Fitting a nanobody to a loop-rich site on an M15 metallopeptidase

This site on the M15 family metallopeptidase from Sinorhizobium sp. BG8 posed a problem of mixed chemistry. It consisted mostly of loops, with hydrophobic side chains scattered among acidic and basic ones, so a binder had to cover the former without stranding the latter. All structures and outcomes described here were computed from models of the interface, not measured.

Target sequence: MSELRRGPWRHRAEHGGDGSSIAGLPPRPAFRPLLSLEEKQAIFGKFSFQSDPVPGNPENIRILGDWEQKNIVNVKIPLQGFLGKSGPLSMRFHRAAERQLTALWLEWESSGLLDRILTYDGAYVPRFQRKSKTKLSNHAFGTAFDINAAFNPLGAEPALMGQKGCIRELVSIANKHGFYWGGHFLVREDGMHFEVAKLL

Starting nanobody, numbered sequentially along the chain: QVQLVESGGGLVQPGGSLRLSCAASGFDFDDYAMNWYRQVPGQGLEWVTSIAYDGFARYADSVKGRFTVSRDNPKSTVSLQMNSLKPEDTGVYYCMALESGSPGVEHWGQGTQVTVSS

Co-folded model of the target and the binder:
Amino acid sequence: MSELRRGPWRHRAEHGGDGSSIAGLPPRPAFRPLLSLEEKQAIFGKFSFQSDPVPGNPENIRILGDWEQKNIVNVKIPLQGFLGKSGPLSMRFHRAAERQLTALWLEWESSGLLDRILTYDGAYVPRFQRKSKTKLSNHAFGTAFDINAAFNPLGAEPALMGQKGCIRELVSIANKHGFYWGGHFLVREDGMHFEVAKLL
Amino acid sequence: QVQLVESGGGLVQPGGSLRLSCAASGFDFDDYAMNWYRQVPGQGLEWVTSIAYDGFARYADSVKGRFTVSRDNPKSTVSLQMNSLKPEDTGVYYCMALESGSPGVEHWGQGTQVTVSS
């Protein structure tokens, strides 16, 4: 359970993208997910935190000090009326990836792909991975976001072409902007999930 | 306070049926996707089925055609009808609510045991 969003799989250099589809998935990128806490801390900053469990979310944490203030920004996705809302989508996200996040969503728009996104299901969340008291979620760094979660449940094969909530057409553009799709995780697929794996 | 309480588990012979229920409280049930997972002995959690806020359902290949998920939004319940049960369906079944539009919050029930054995 604790590795479900990223899996326990460590991405070795020989696991660089081969470019080919497996079982109808879009091609994997040439880059890998960030493997270790040390890699993420070197890029996105180190923060102090305390476990702060609440009902229904035993993995919740409280981030201490000023890391959140210094590193988490509100990124406007200036898409009028997106997801039935009257204003732009706003994501709390790590400032180091602000430009590539914006560029990703603008390219999805210009490619006519935004209507594949039926729900926005979160981004920055200070928490451990499920059932872990030590391993931080990538969402705790503000470097991941989820879409179409009800249609791409954790551990399920990501929705196929033609199925409601399929986001497979979005993936190659996400890879172009340095985002890794969780549908490519080797241990447990996470078809709702995108995370920064390469800073641009 | 969010709570999910599963019920309906038990011992059943192969080929039998069970109906699991998950009673939810403490949140606006209509806004949530509801999910069933199972913990098979000696393995990690396995996704079984999901039902979106609007009733659209998906199933794992191993249960498709045998299991049916449904939701009753006025009663804040989700149900799992399990037919043609097999020994490999044995496990602890968990209900999970995933809040749409909020950062990554998952609410899990305590689980209910299903045992398929002759």

Each design was made from the best one so far, the template, and compared with it.

1. A33L/R58Y was predicted to lower affinity. In the template, A33 in CDR1 lay against target A150, and R58 in CDR2 hydrogen-bonded to the backbone of target F151 and E157. Tyrosine could hardly reproduce arginine's spread of donors, but with no reliable pose the cause remained open.

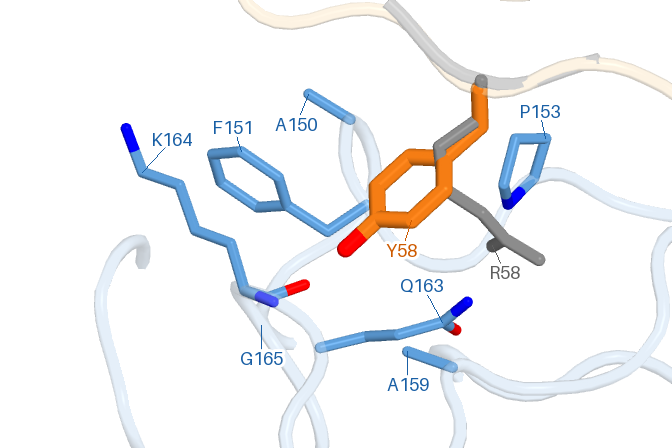
R58Y overlaid on the template pose near target F151 and Q163, with the old side chain gray, the new one orange and target residues blue. These views use one predicted model apiece and draw its polar contacts as dashes; some don't hold up in repeat predictions, and the text doesn't count them.

2. The S50R/E106P complex was modelled as less tight than the template's. S50 in CDR2 had touched target P153, and E106 in CDR3 had formed a salt bridge with target R130. Proline removed that charge and arginine added bulk, though the model could not place the variant with confidence.

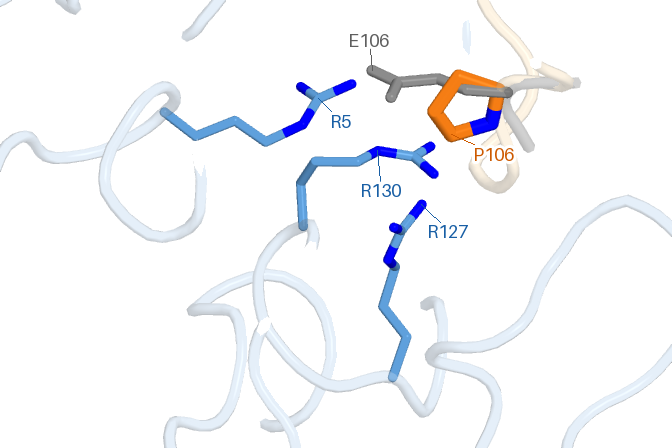
E106P overlaid on the template pose near target R127 and R130.

3. S50Y/Y53D/P103Y/H107Y looked like a worse binder in the prediction. The original residues had rested on target P153, T119, G122/V125 and G56, respectively. Fitting new rings while trading another for a carboxylate may have been too disruptive, and no dependable pose emerged.

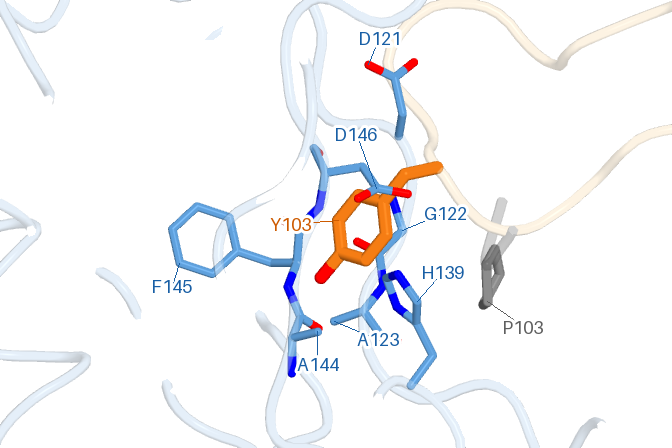
P103Y overlaid on the template pose near target G122, A123 and H139.

4. A52L/F56H/R58Q/G104D appeared to compromise predicted binding. Binder A52, F56 and R58 had converged on target F151, while the backbone of G104 in CDR3 had bonded to target R127. The placement was uncertain, but reworking so much around one aromatic ring was a plausible cost.

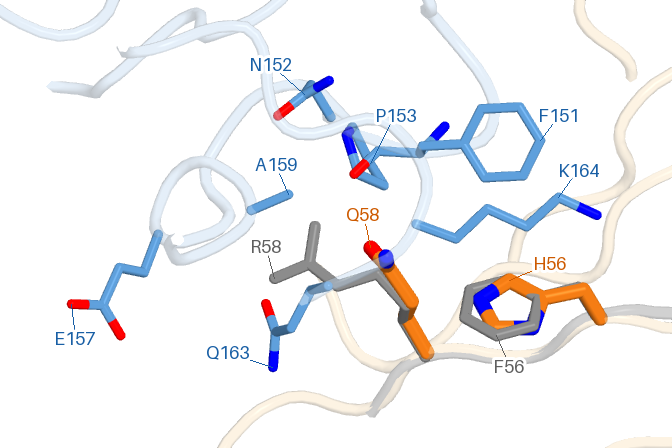
R58Q and F56H overlaid on the template pose near target F151, E157 and K164.

5. With Y53E/E106I, affinity was expected to fall. The binder gave up the ring that lay on target T119 and, again, the acid paired with target R130. Without a trustworthy pose, the two losses could not be separated.

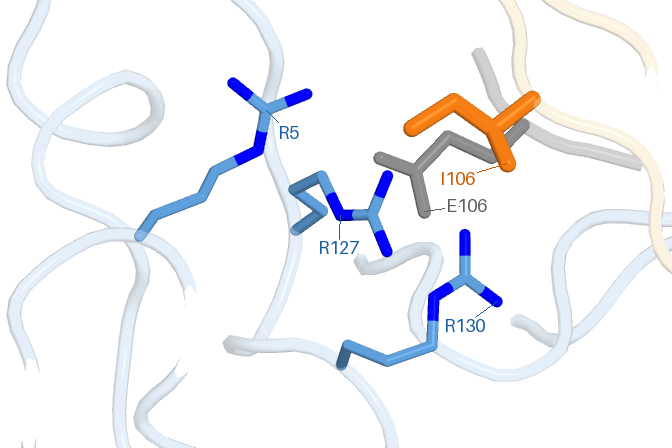
E106I overlaid on the template pose near target R127 and R130.

6. The A52R/F56S/S102R/G104N complex was computed to be weaker. In CDR3, S102 had only grazed target D121, and G104 had bonded to target R127. In CDR2, the substitutions removed the ring covering target F151 and K164 and put a positive charge nearby. That seemed unfavorable, although the modelled geometry was unreliable.

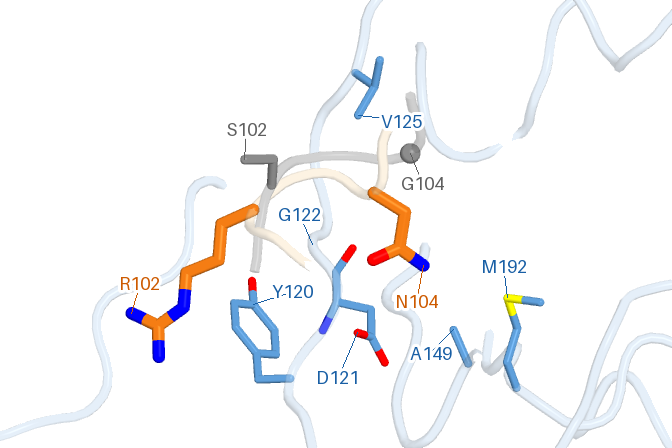
G104N and S102R near target D121, G122 and V125.

7. A33I/S102D came out as a poorer predicted binder. A branched side chain replaced the methyl against target A150, and an acid replaced the serine beside target D121. No pose was firm enough to explain the result.

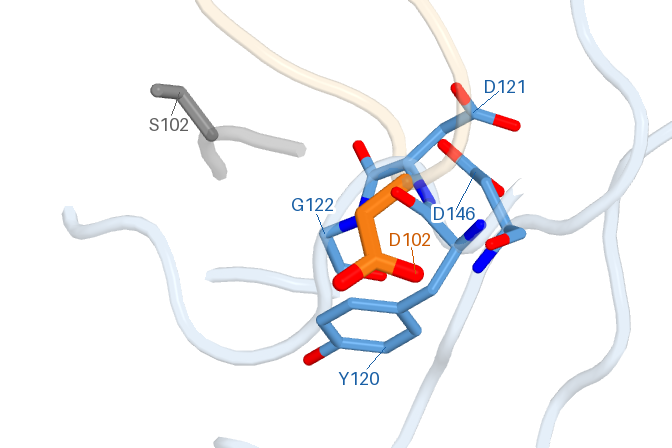
S102D overlaid on the template pose near target Y120 and D121.

8. S50V/R58T/P103K/E106W seemed to impair binding in the model. It altered the residues on target P153 and G122/V125, and removed both the arginine that reached the target backbone and the acid facing target R130. The pose was again unresolved, and the starting nanobody remained the template.

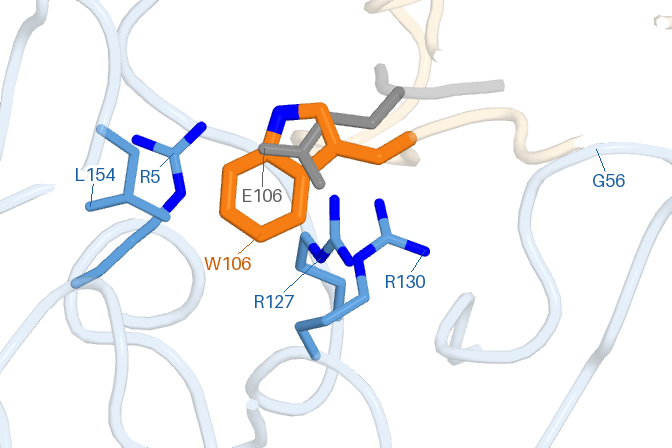
E106W overlaid on the template pose near target R127 and R130.

9. S102R/V105I, both in CDR3, was predicted to raise affinity. V105 had made no steady contact, whereas the slightly larger isoleucine packed against target N57. R102 only brushed target N57 and D121, and framework L45 gained a backbone hydrogen bond with target P8. The added packing may have helped, though neither substitution was tested alone. This design became the template.

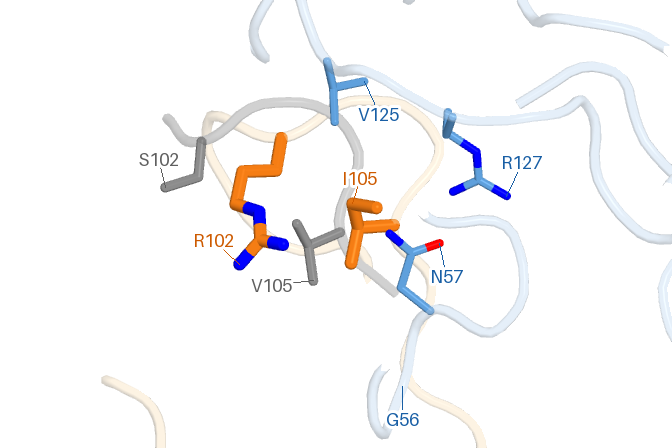
V105I and S102R near target G56, N57 and V125.

10. The E99R/G104P complex was modelled as far less tight than the new template's. E99 in CDR3 had had no steady partner, while G104 had bonded through its backbone to target R127. Reversing a charge and stiffening the backbone could have reshaped this loop, but there was no credible pose to show how.

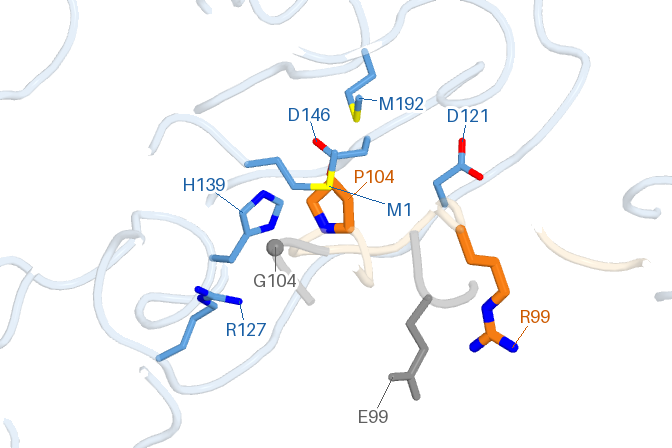
G104P and E99R overlaid on the template pose near target D121, R127 and D146.

11. Y53W/D54S looked like a much worse binder by computation. In this template, Y53 lay on target A150 and F151, and its CDR2 neighbor D54 formed a salt bridge with target K164. Serine could not supply that charge, and tryptophan needed more room. Either might have mattered, as the placement was doubtful.

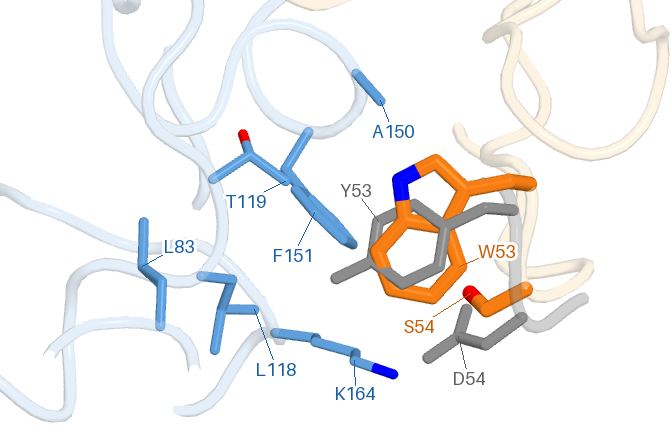
Y53W and D54S near target A150, F151 and K164.

12. A33N/G101Y/P103I/I105Y appeared to damage predicted binding severely. A33 had met target A150, G101 had skimmed target D121 and G122, P103 had nestled among target G122, A123, V125 and H139, and I105 had lain on target N57. Every replacement was larger, suggesting crowding, though no firm pose confirmed it.

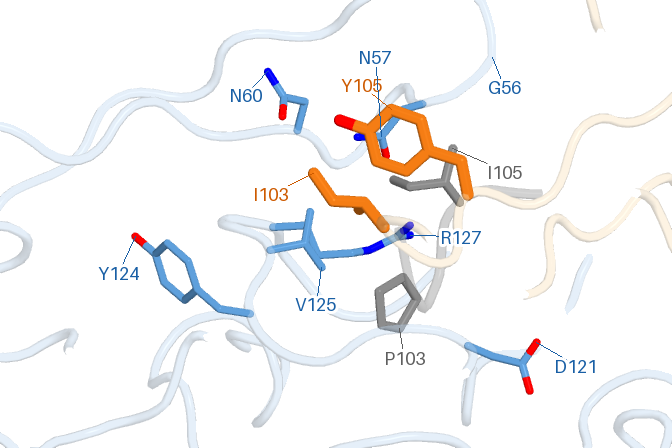
P103I and I105Y overlaid on the template pose near target N57 and V125.

13. With L98R/E99R/R102D/G104P, affinity was expected to rise sharply. The pose shifted. Where L98 had barely reached target A149 and M192, the longer R98 packed on both, despite approaching the like charge of target R130. R99 had no steady partner, and D102 settled on target Y120. P104 lay on target D121, with its backbone bonded to target N57 instead of R127. Binder G101 gained a backbone hydrogen bond with target G122, while P103 left target G122, A123 and H139.

Since E99R/G104P had fared badly in design 10, the difference lay with L98R, R102D or both, perhaps because they let CDR3 seat differently. All four substitutions were carried forward.

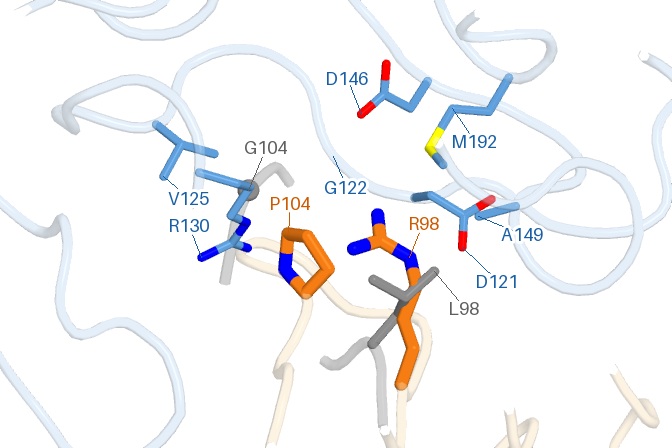
L98R and G104P near target D121, R130, A149 and M192.

14. The Y53F/F56G complex was computed to be far weaker than this template's. The nanobody adopted a different pose, with F53 on target G155 and R188, away from A150 and F151 where the tyrosine had sat. G56 retained none of the phenylalanine's packing on target F151 and K164. Losing that ring probably loosened CDR2, though the missing hydroxyl at 53 could also have contributed.

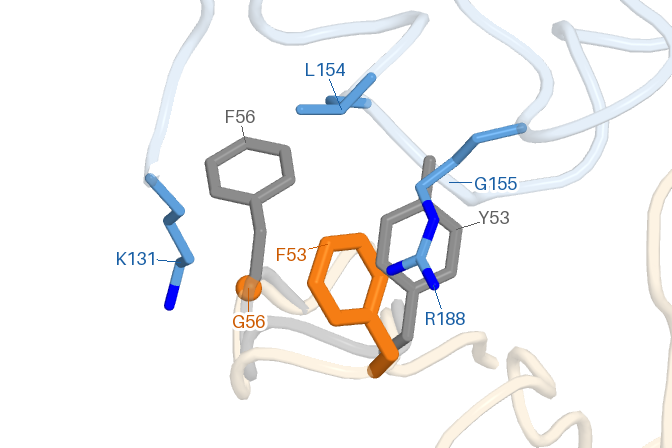
Y53F and F56G near target G155 and R188, with the old binder laid onto the new pose.

15. R58Y/D102L emerged as a much poorer predicted binder. By now R58 bonded to target Q163 and packed on target A159, besides holding the backbone of target F151 and E157. D102 had rested on target Y120. No convincing pose was found, but the loss of arginine's network was a reasonable suspect, as in design 1.

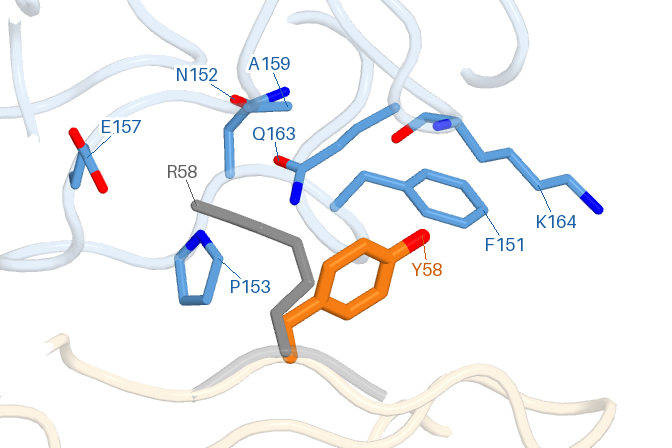
R58Y overlaid on the template pose near target F151, E157 and Q163.

16. A33L/A52T/P104N/H107E seemed to weaken modelled binding greatly. L33 still packed on target A150, but T52 lost alanine's contact with target F151 and only grazed A150. N104 traded proline's contacts for a hydrogen bond to the backbone of target D121, D102 gained one to that of target A123, and E107, like the histidine, made only glancing contact around target G56. Meanwhile, binder Y53 left target A150, D54 lost its salt bridge to target K164, and R58 released target Q163. The larger residues at 33 and 52 may have pried CDR2 away, outweighing the new bonds.

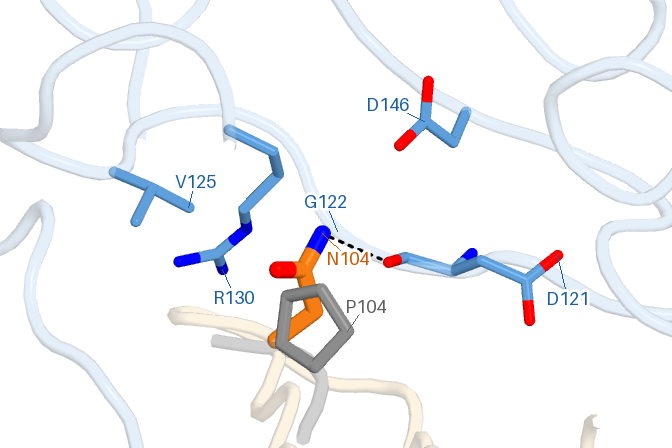
P104N near target D121, V125 and D146.

17. P103S/P104Q was predicted to increase affinity. S103 kept little of proline's packing on target V125, but Q104 now covered that residue. In place of P104's bond to target N57, glutamine hydrogen-bonded to target R127, D146 and the backbone of D121, while its own backbone bonded to target R130. Binder S100 also came to rest on target T119. A long, neutral amide that both donates and accepts plausibly suited this mixture of charges, though the serine may have helped by freeing the loop. Both substitutions were kept.

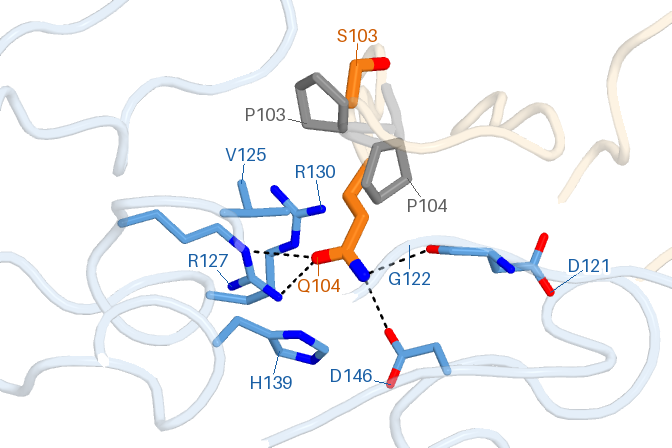
P104Q and P103S near target D121, V125, R127 and D146.

Design 17 was the best overall, with a confidently modelled interface and far better predicted binding than the start. It carried L98R/E99R/S102D/P103S/G104Q/V105I.

Final sequence: QVQLVESGGGLVQPGGSLRLSCAASGFDFDDYAMNWYRQVPGQGLEWVTSIAYDGFARYADSVKGRFTVSRDNPKSTVSLQMNSLKPEDTGVYYCMARRSGDSQIEHWGQGTQVTVSS

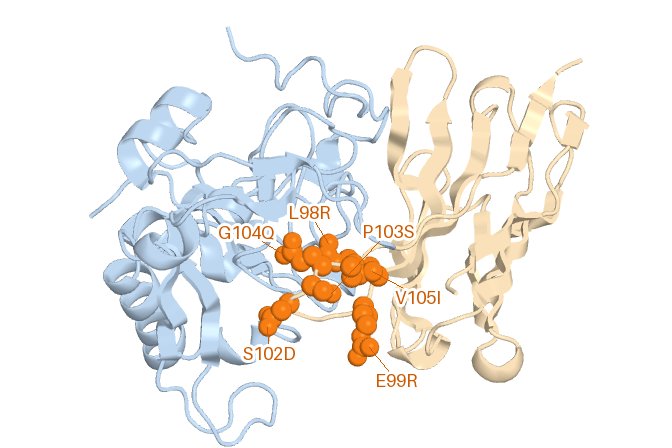
The whole final complex, with the target pale blue, the binder pale orange and side chains that differ from the start as orange spheres.

The predictions favored preserving CDR1 and CDR2 around target A150, F151 and K164: small residues at binder 33 and 52, aromatic rings at 53 and 56, an acid at 54, and arginine at 58 to reach the target backbone. The unchanged framework also contributed, with Y37, L45 and W47 against target W9, P153 and A156, and E46 paired with target R10.

In CDR3, the favored combination had arginine at 98, which ended up packed on target M192 and salt-bridged to target D146, and glutamine at 104 linking target D146 and R127. Isoleucine at 105 lay against the target's G56 loop, and glutamate at 106 paired with target R130.

Designs that enlarged 33 or 52, removed the ring at 56, or replaced D54, R58 or E106 all fared worse in the models, so these changes appear best avoided. Because substitutions always came in groups, these preferences are inferences, and those in CDR3 depended on the rest of the loop.